A tryptophan near the start of a long, largely hydrophobic helix is the landmark of this site on sialate-O-acetyltransferase from Bacteroidota. Its broad indole ring offers both a surface to cover and an NH group that can donate a hydrogen bond.

The target's sequence is: MNRLHSWAKILFIVSLLLSACSKKENGQEENKIPPNTKKADPPKEYPTPAPIINSFGVYYGQRQSLFEVLPISQDDVIFLGNSITDGGEWMELFADKNIKNRGISGDTTKGVYARLGNILRGKPKKIFLMIGINDLGQNISVETVVEGIKNIIKKISTDSPQTKLYVQSILPTNNTFGIYPSGYMRHQSIADLNEKIKNLCKENALVYIDLYKEFVTPGTQLLDPAYTNDGLHLVGKAYFKWRDLILPFVKE

The starting design, an 85-residue helical minibinder, is: SLAEAMKGMSEEEQAEFMRKVALKDAKRLKAKLKYKLANTGDPDKKEKIKKMISLTEQIIDLLENGPDDIEDEVIELLYRAMAYA

The structures and all effects on binding described here come from a structure prediction model, and are presumably reasonable guesses rather than measurements.

The tryptophan is the target's Trp7. At the outset, the binder's Met18, Arg19, Leu63 and Ile70 surround it, while the binder's Glu71 hydrogen-bonds to it and forms a salt bridge with the target's Arg3. The binder's second and fourth helices also cover a run of leucines, isoleucines and valine farther along the target helix. Each round mutates the running best, which is initially this design.

In round one, Ala85Asn is predicted to be neutral. The binder's last residue only grazes the target's Leu17 as alanine and rests against it as asparagine, with a shift in the binder's placement. A polar amide probably gains little from a leucine, and the starting design is kept.

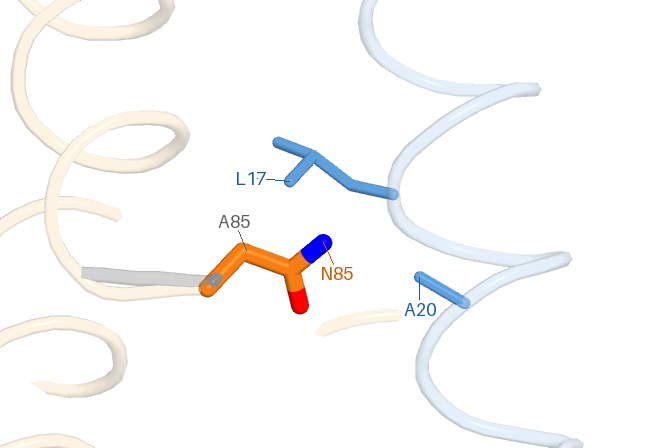
Ala85Asn near the target's Leu17 and Ala20, with the old binder overlaid on the new pose, the old side chain in gray, the new one in orange and target residues in blue. Here and below, any dashes link polar atoms that lie close in one sampled model; a bond that most other predictions lack is treated as absent in the text.

Round two tries Ala26Val in the second helix, and the prediction is again neutral. Valine turns a glancing touch with the target's Val14 into a fuller contact, and the binder repositions. The contacts do not explain why this nonpolar match brings no gain. Ala26 stays.

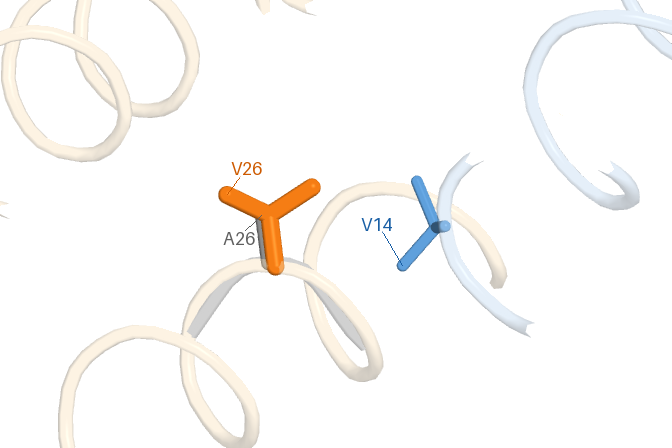
Ala26Val beside the target's Val14, with the old binder overlaid on the new pose.

Round three combines Ala5Gln and Tyr79Glu, a pair predicted to be beneficial. In the first helix, Ala5 has no lasting contact, whereas glutamine hydrogen-bonds to the backbone of the target's Leu206, outside the long helix. In the fourth helix, position 79 trades contact with the target's Ile13 for a salt bridge to its Lys9. The binder also settles differently. Either new polar link could account for the gain, and both mutations enter the running best.

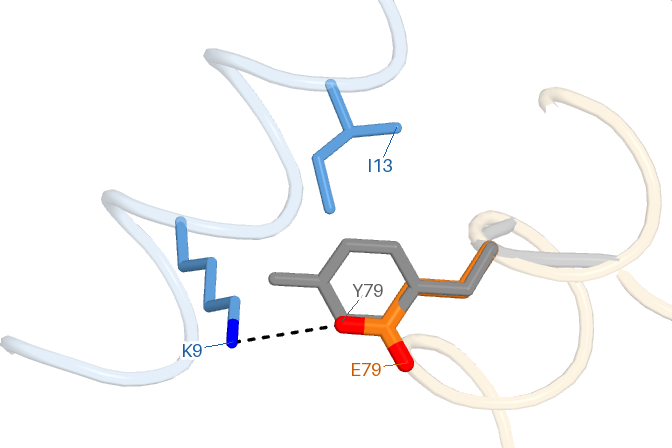
Tyr79Glu with the target's Lys9 and Ile13, the old binder overlaid on the new pose.

Val21Ile and Arg28Met, in round four, are predicted to be neutral together. Isoleucine meets the target's Leu11 as valine does. In a shifted pose, methionine keeps the arginine's contact with the target's Leu18 but gives up Pro161, Gln162 and Lys164. Relief from the like charge of Lys164 may offset the lost surface. Neither mutation is kept.

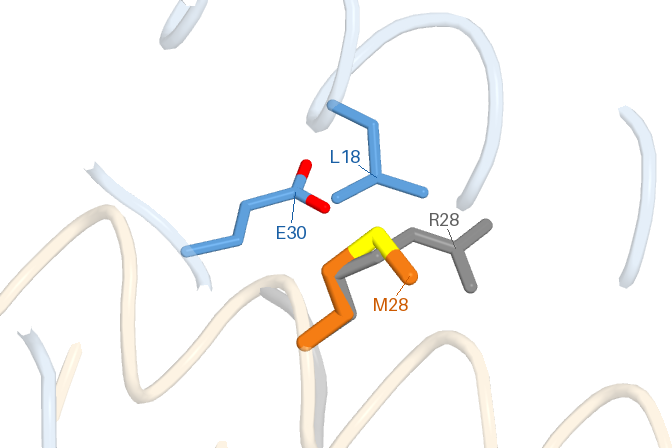
Arg28Met with the target's Leu18 and Glu30, the old binder overlaid on the new pose.

Round five brings Met18Ile and Met52Ile, with a deleterious predicted effect. The binder's Met18 spans the target's Trp7, Ala8 and Leu11, and the shorter, branched isoleucine misses Ala8. In the third helix, position 52 loses its faint touch with the target's Leu17, while the binder's Asp25 leaves the target's Val14. Methionine's flexible reach may matter at either position, and both methionines remain.

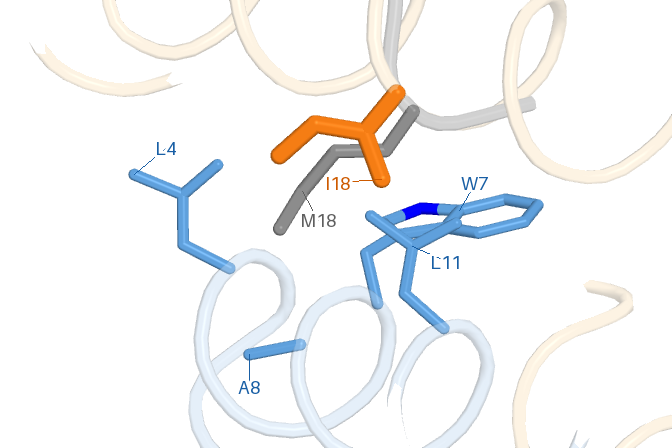
Met18Ile among the target's Leu4, Trp7, Ala8 and Leu11.

In round six, Leu29Met with Met82Phe is predicted to be deleterious. Position 29 contacts the target's Leu17 and Leu18 with either side chain. Phenylalanine at 82 retains the target's Leu16 and Leu17 but loses Ile13. A rigid ring may follow the helix surface less well than methionine, though the change at 29 could also contribute. The pair is discarded.

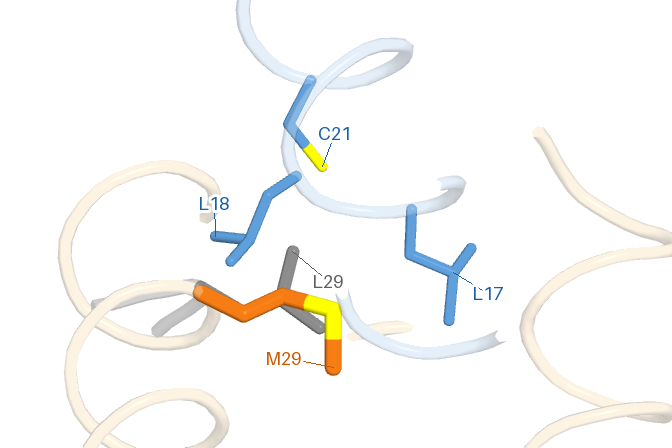
Leu29Met beside the target's Leu17, Leu18 and Cys21.

For Lys24Arg, in round seven, the predicted effect is neutral. The binder's lysine lies against the target's Ala205, while arginine finds no stable partner, and the binder's Arg28 loses the target's Leu18. These contacts appear to count for little here. The running best is unchanged.

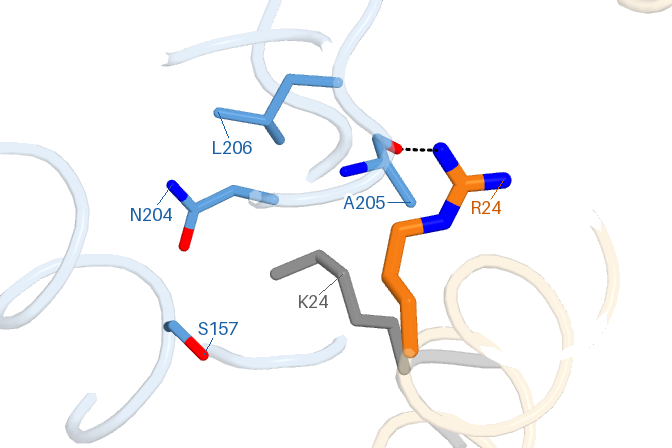
Lys24Arg near the target's Ser157, Asn204, Ala205 and Leu206.

Round eight pairs Gln14Glu with Glu71Arg and is predicted to be deleterious. Position 14 stays against the target's Leu4, now carrying a charge. Arginine at 71 loses the salt bridge to the target's Arg3 and the hydrogen bond to Trp7. It bonds to the Arg3 backbone instead, but brings two positive side chains close together, and the binder's Ile70 slips off Trp7. Repulsion is a plausible cost, as is a charge beside leucine. Neither mutation is retained.

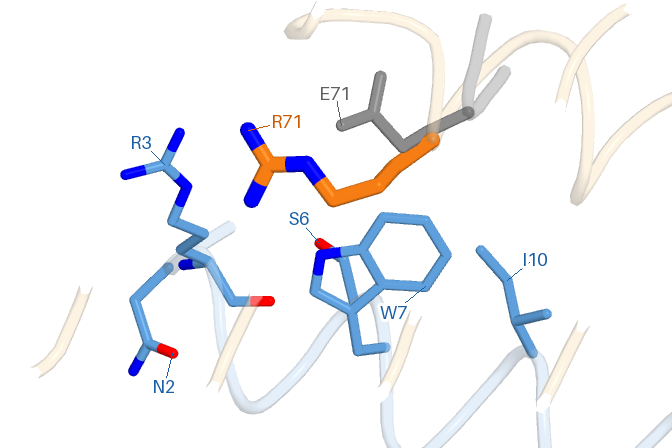
Glu71Arg among the target's Asn2, Arg3, Ser6, Trp7 and Ile10.

Met9Trp, alone in round nine, is predicted to be strongly beneficial. The residue sits in the loop between the binder's first two helices and touches the target's Lys202 both before and after. An indole offers a broad face to lysine's hydrocarbon stem and can interact favorably with its charge. Nearby, the binder's Glu13 gains a salt bridge to Lys202, and its Gln5 adds contact with the target's Tyr208, including a backbone hydrogen bond. Tryptophan thus seems to organize the whole patch, outweighing lost contacts with the target's Ala8 and Ser22. This design becomes the running best.

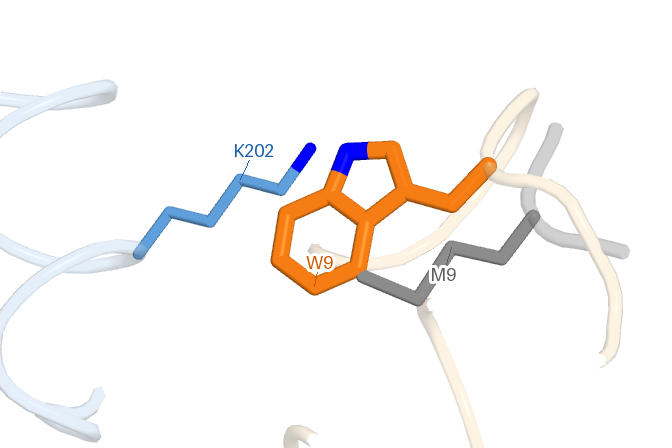
Met9Trp against the target's Lys202.

Round ten tests Arg19Phe, which comes out neutral in the prediction. Both side chains lie against the target's Trp7, but with phenylalanine present the binder's Ile70 loses its contact with that ring. One nonpolar contact may simply replace another, and Arg19 stays.

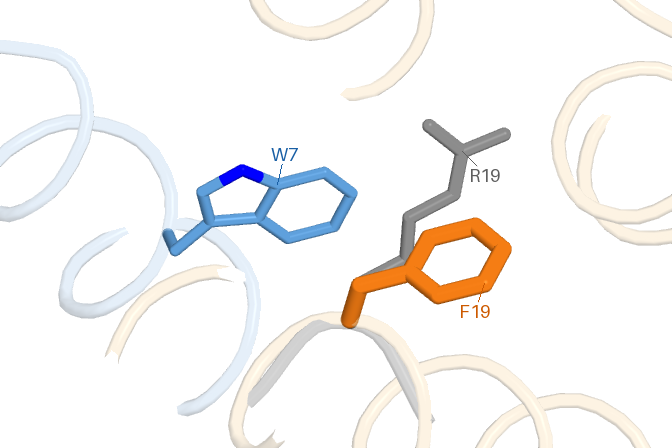
Arg19Phe beside the target's Trp7.

In round eleven, Phe17Arg and Glu71Lys together are predicted to be strongly deleterious. The binder's Phe17 covers the target's Lys202 and Ala205, and arginine abandons them for a salt bridge with Glu252. Lysine at 71 loses the bond to the target's Trp7 and faces Arg3 with a like charge. The binder shifts, and its Gln5 comes away from the target's Leu206, Val207 and Tyr208. The new salt bridge apparently cannot make up for this disruption, and both mutations are dropped.

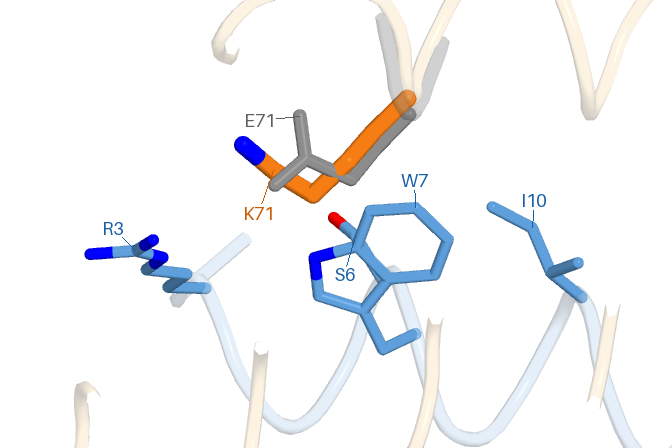
Glu71Lys with the target's Arg3, Ser6, Trp7 and Ile10, the old binder overlaid on the new pose.

A beneficial effect is predicted for Ala15Ile and Val21Tyr in round twelve. Alanine at 15 only skims the target's Leu4 and Trp7, whereas isoleucine nestles against both and against Arg3. Tyrosine at 21 keeps the target's Leu11 and Ala205, extends to Val207 and hydrogen-bonds to Lys164. Its ring suits the nonpolar space between the long helix and the neighboring patch, and its hydroxyl suits the polar rim. Both probably fill unused space, though their shares cannot be separated. Both join the running best.

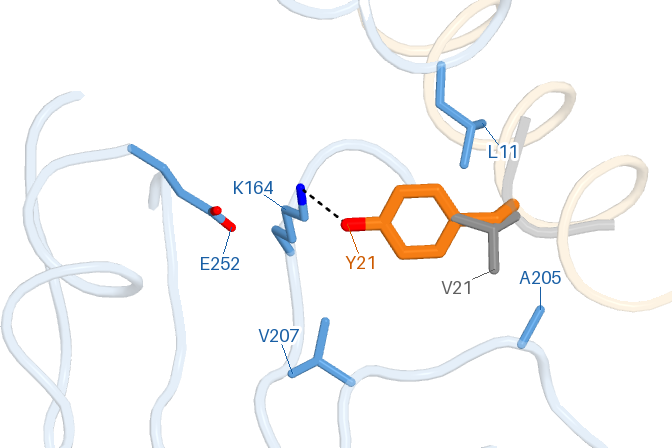
Val21Tyr among the target's Leu11, Lys164, Ala205, Val207 and Glu252.

Round thirteen makes the reversions Gln5Ala and Tyr21Val, which are predicted to be strongly deleterious. Alanine loses the glutamine's whole hold on the target's Leu206 to Tyr208, and valine gives up the target's Val207 and Lys164. The binder's Lys24 also loses a hydrogen bond to the backbone of the target's Asn204. Shortening both side chains seems to loosen the same patch, so Gln5 and Tyr21 are retained.

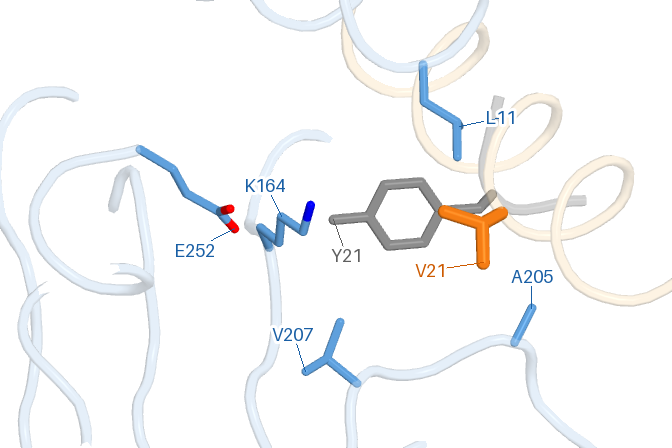
Tyr21Val among the target's Leu11, Lys164, Ala205, Val207 and Glu252.

Glu11Pro with Glu71Lys, in round fourteen, is predicted to be neutral. Proline, near the start of the second helix, only brushes the target's Arg3 and Leu4, where glutamate rests on Leu4. Lysine at 71 gives up the salt bridge to the target's Arg3, the bond to Trp7 and contact with Ile10, but this time the two positive charges make no close approach. Glu71 therefore looks dispensable in this setting, which cautions against blaming its loss alone for rounds eight and eleven. The running best stands.

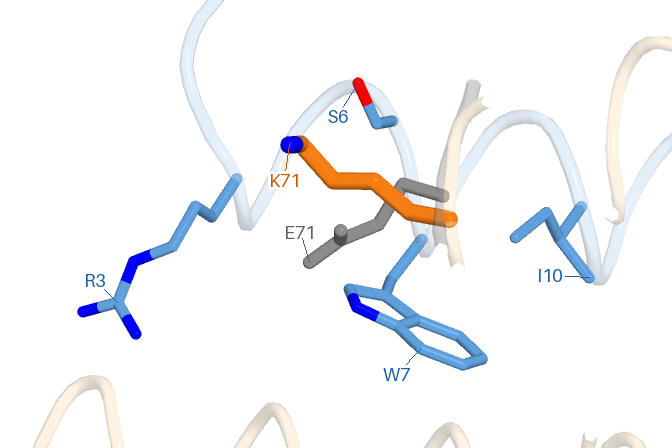
Glu71Lys with the target's Arg3, Ser6, Trp7 and Ile10.

Round fifteen introduces Arg28Lys and Asn39Tyr, and the prediction is deleterious. By now the binder's Arg28 hydrogen-bonds to the backbone of the target's Gln162 and Thr163 and lies along Lys164. Lysine keeps only a contact with Gln162. Position 39 loses a marginal touch with the target's Gln28. The guanidinium's ability to bridge backbone groups may matter in this pose, although the design in round four, which lacks those bonds, tolerates methionine. Neither mutation is adopted.

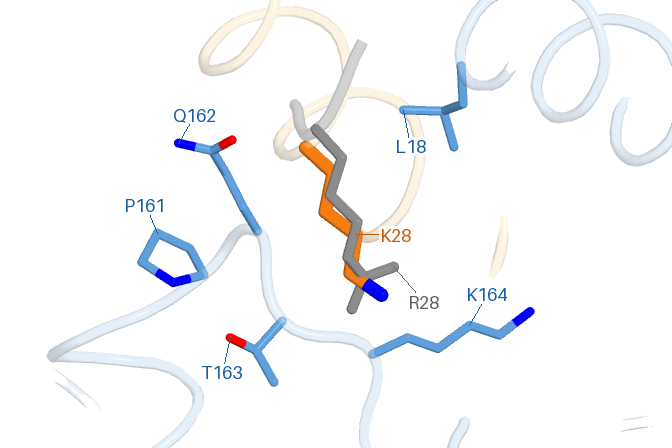
Arg28Lys near the target's Leu18, Pro161, Gln162, Thr163 and Lys164.

In round sixteen, Gln5Arg and Leu78Gly are predicted to be strongly deleterious. Arginine leaves the backbone of the target's Leu206 and Tyr208 and lies against Phe249. The binder's Leu78 covers the target's Ile10, Ile13 and Val14, while glycine makes only faint contact with Ile13 and Leu17 and tends to destabilize helices. Either loss could be severe, and the pair is rejected.

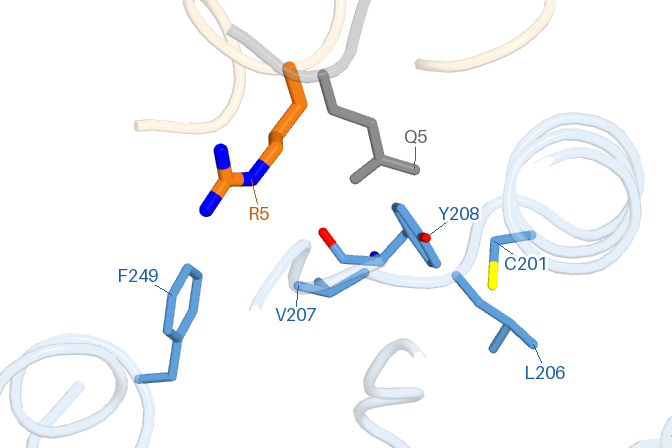
Gln5Arg with the target's Cys201, Leu206, Val207, Tyr208 and Phe249.

The overall best is the design from round twelve, carrying Ala5Gln, Met9Trp, Ala15Ile, Val21Tyr and Tyr79Glu. It is predicted to bind far better than the starting design, and its interface is modelled with confidence.

Its sequence is: SLAEQMKGWSEEEQIEFMRKYALKDAKRLKAKLKYKLANTGDPDKKEKIKKMISLTEQIIDLLENGPDDIEDEVIELLERAMAYA

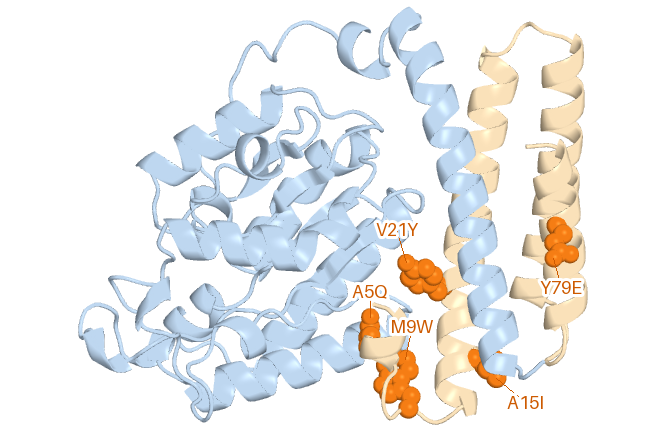
The final complex, with the target in pale blue, the binder in pale orange and the side chains that differ from the start as orange spheres.

The predictions favor a binder that holds two surfaces at once. Along the target's long helix, from Leu4 through Trp7 to Leu18, they favor nonpolar cover from the binder's Ile15, Met18, Leu29, Leu78 and Met82. At the polar edge, the binder's Glu79 and Glu71 complement the target's Lys9 and Arg3, although Glu71 appears replaceable.

On the neighboring patch, the best-supported choice is tryptophan at binder position 9, against the target's Lys202. The favored design adds Phe17 beside the same lysine, Tyr21 reaching the target's Val207 and Lys164, and Gln5 and Arg28 hydrogen-bonding to exposed target backbone. These preferences rest on paired mutations and are less certain individually.

The predictions disfavor combinations that strip nonpolar cover from the helix or crowd a positive charge against the target's Arg3. Above all, they argue against detaching the binder's Gln5 from the backbone of the target's Leu206 and Tyr208, a loss shared by every strongly deleterious round.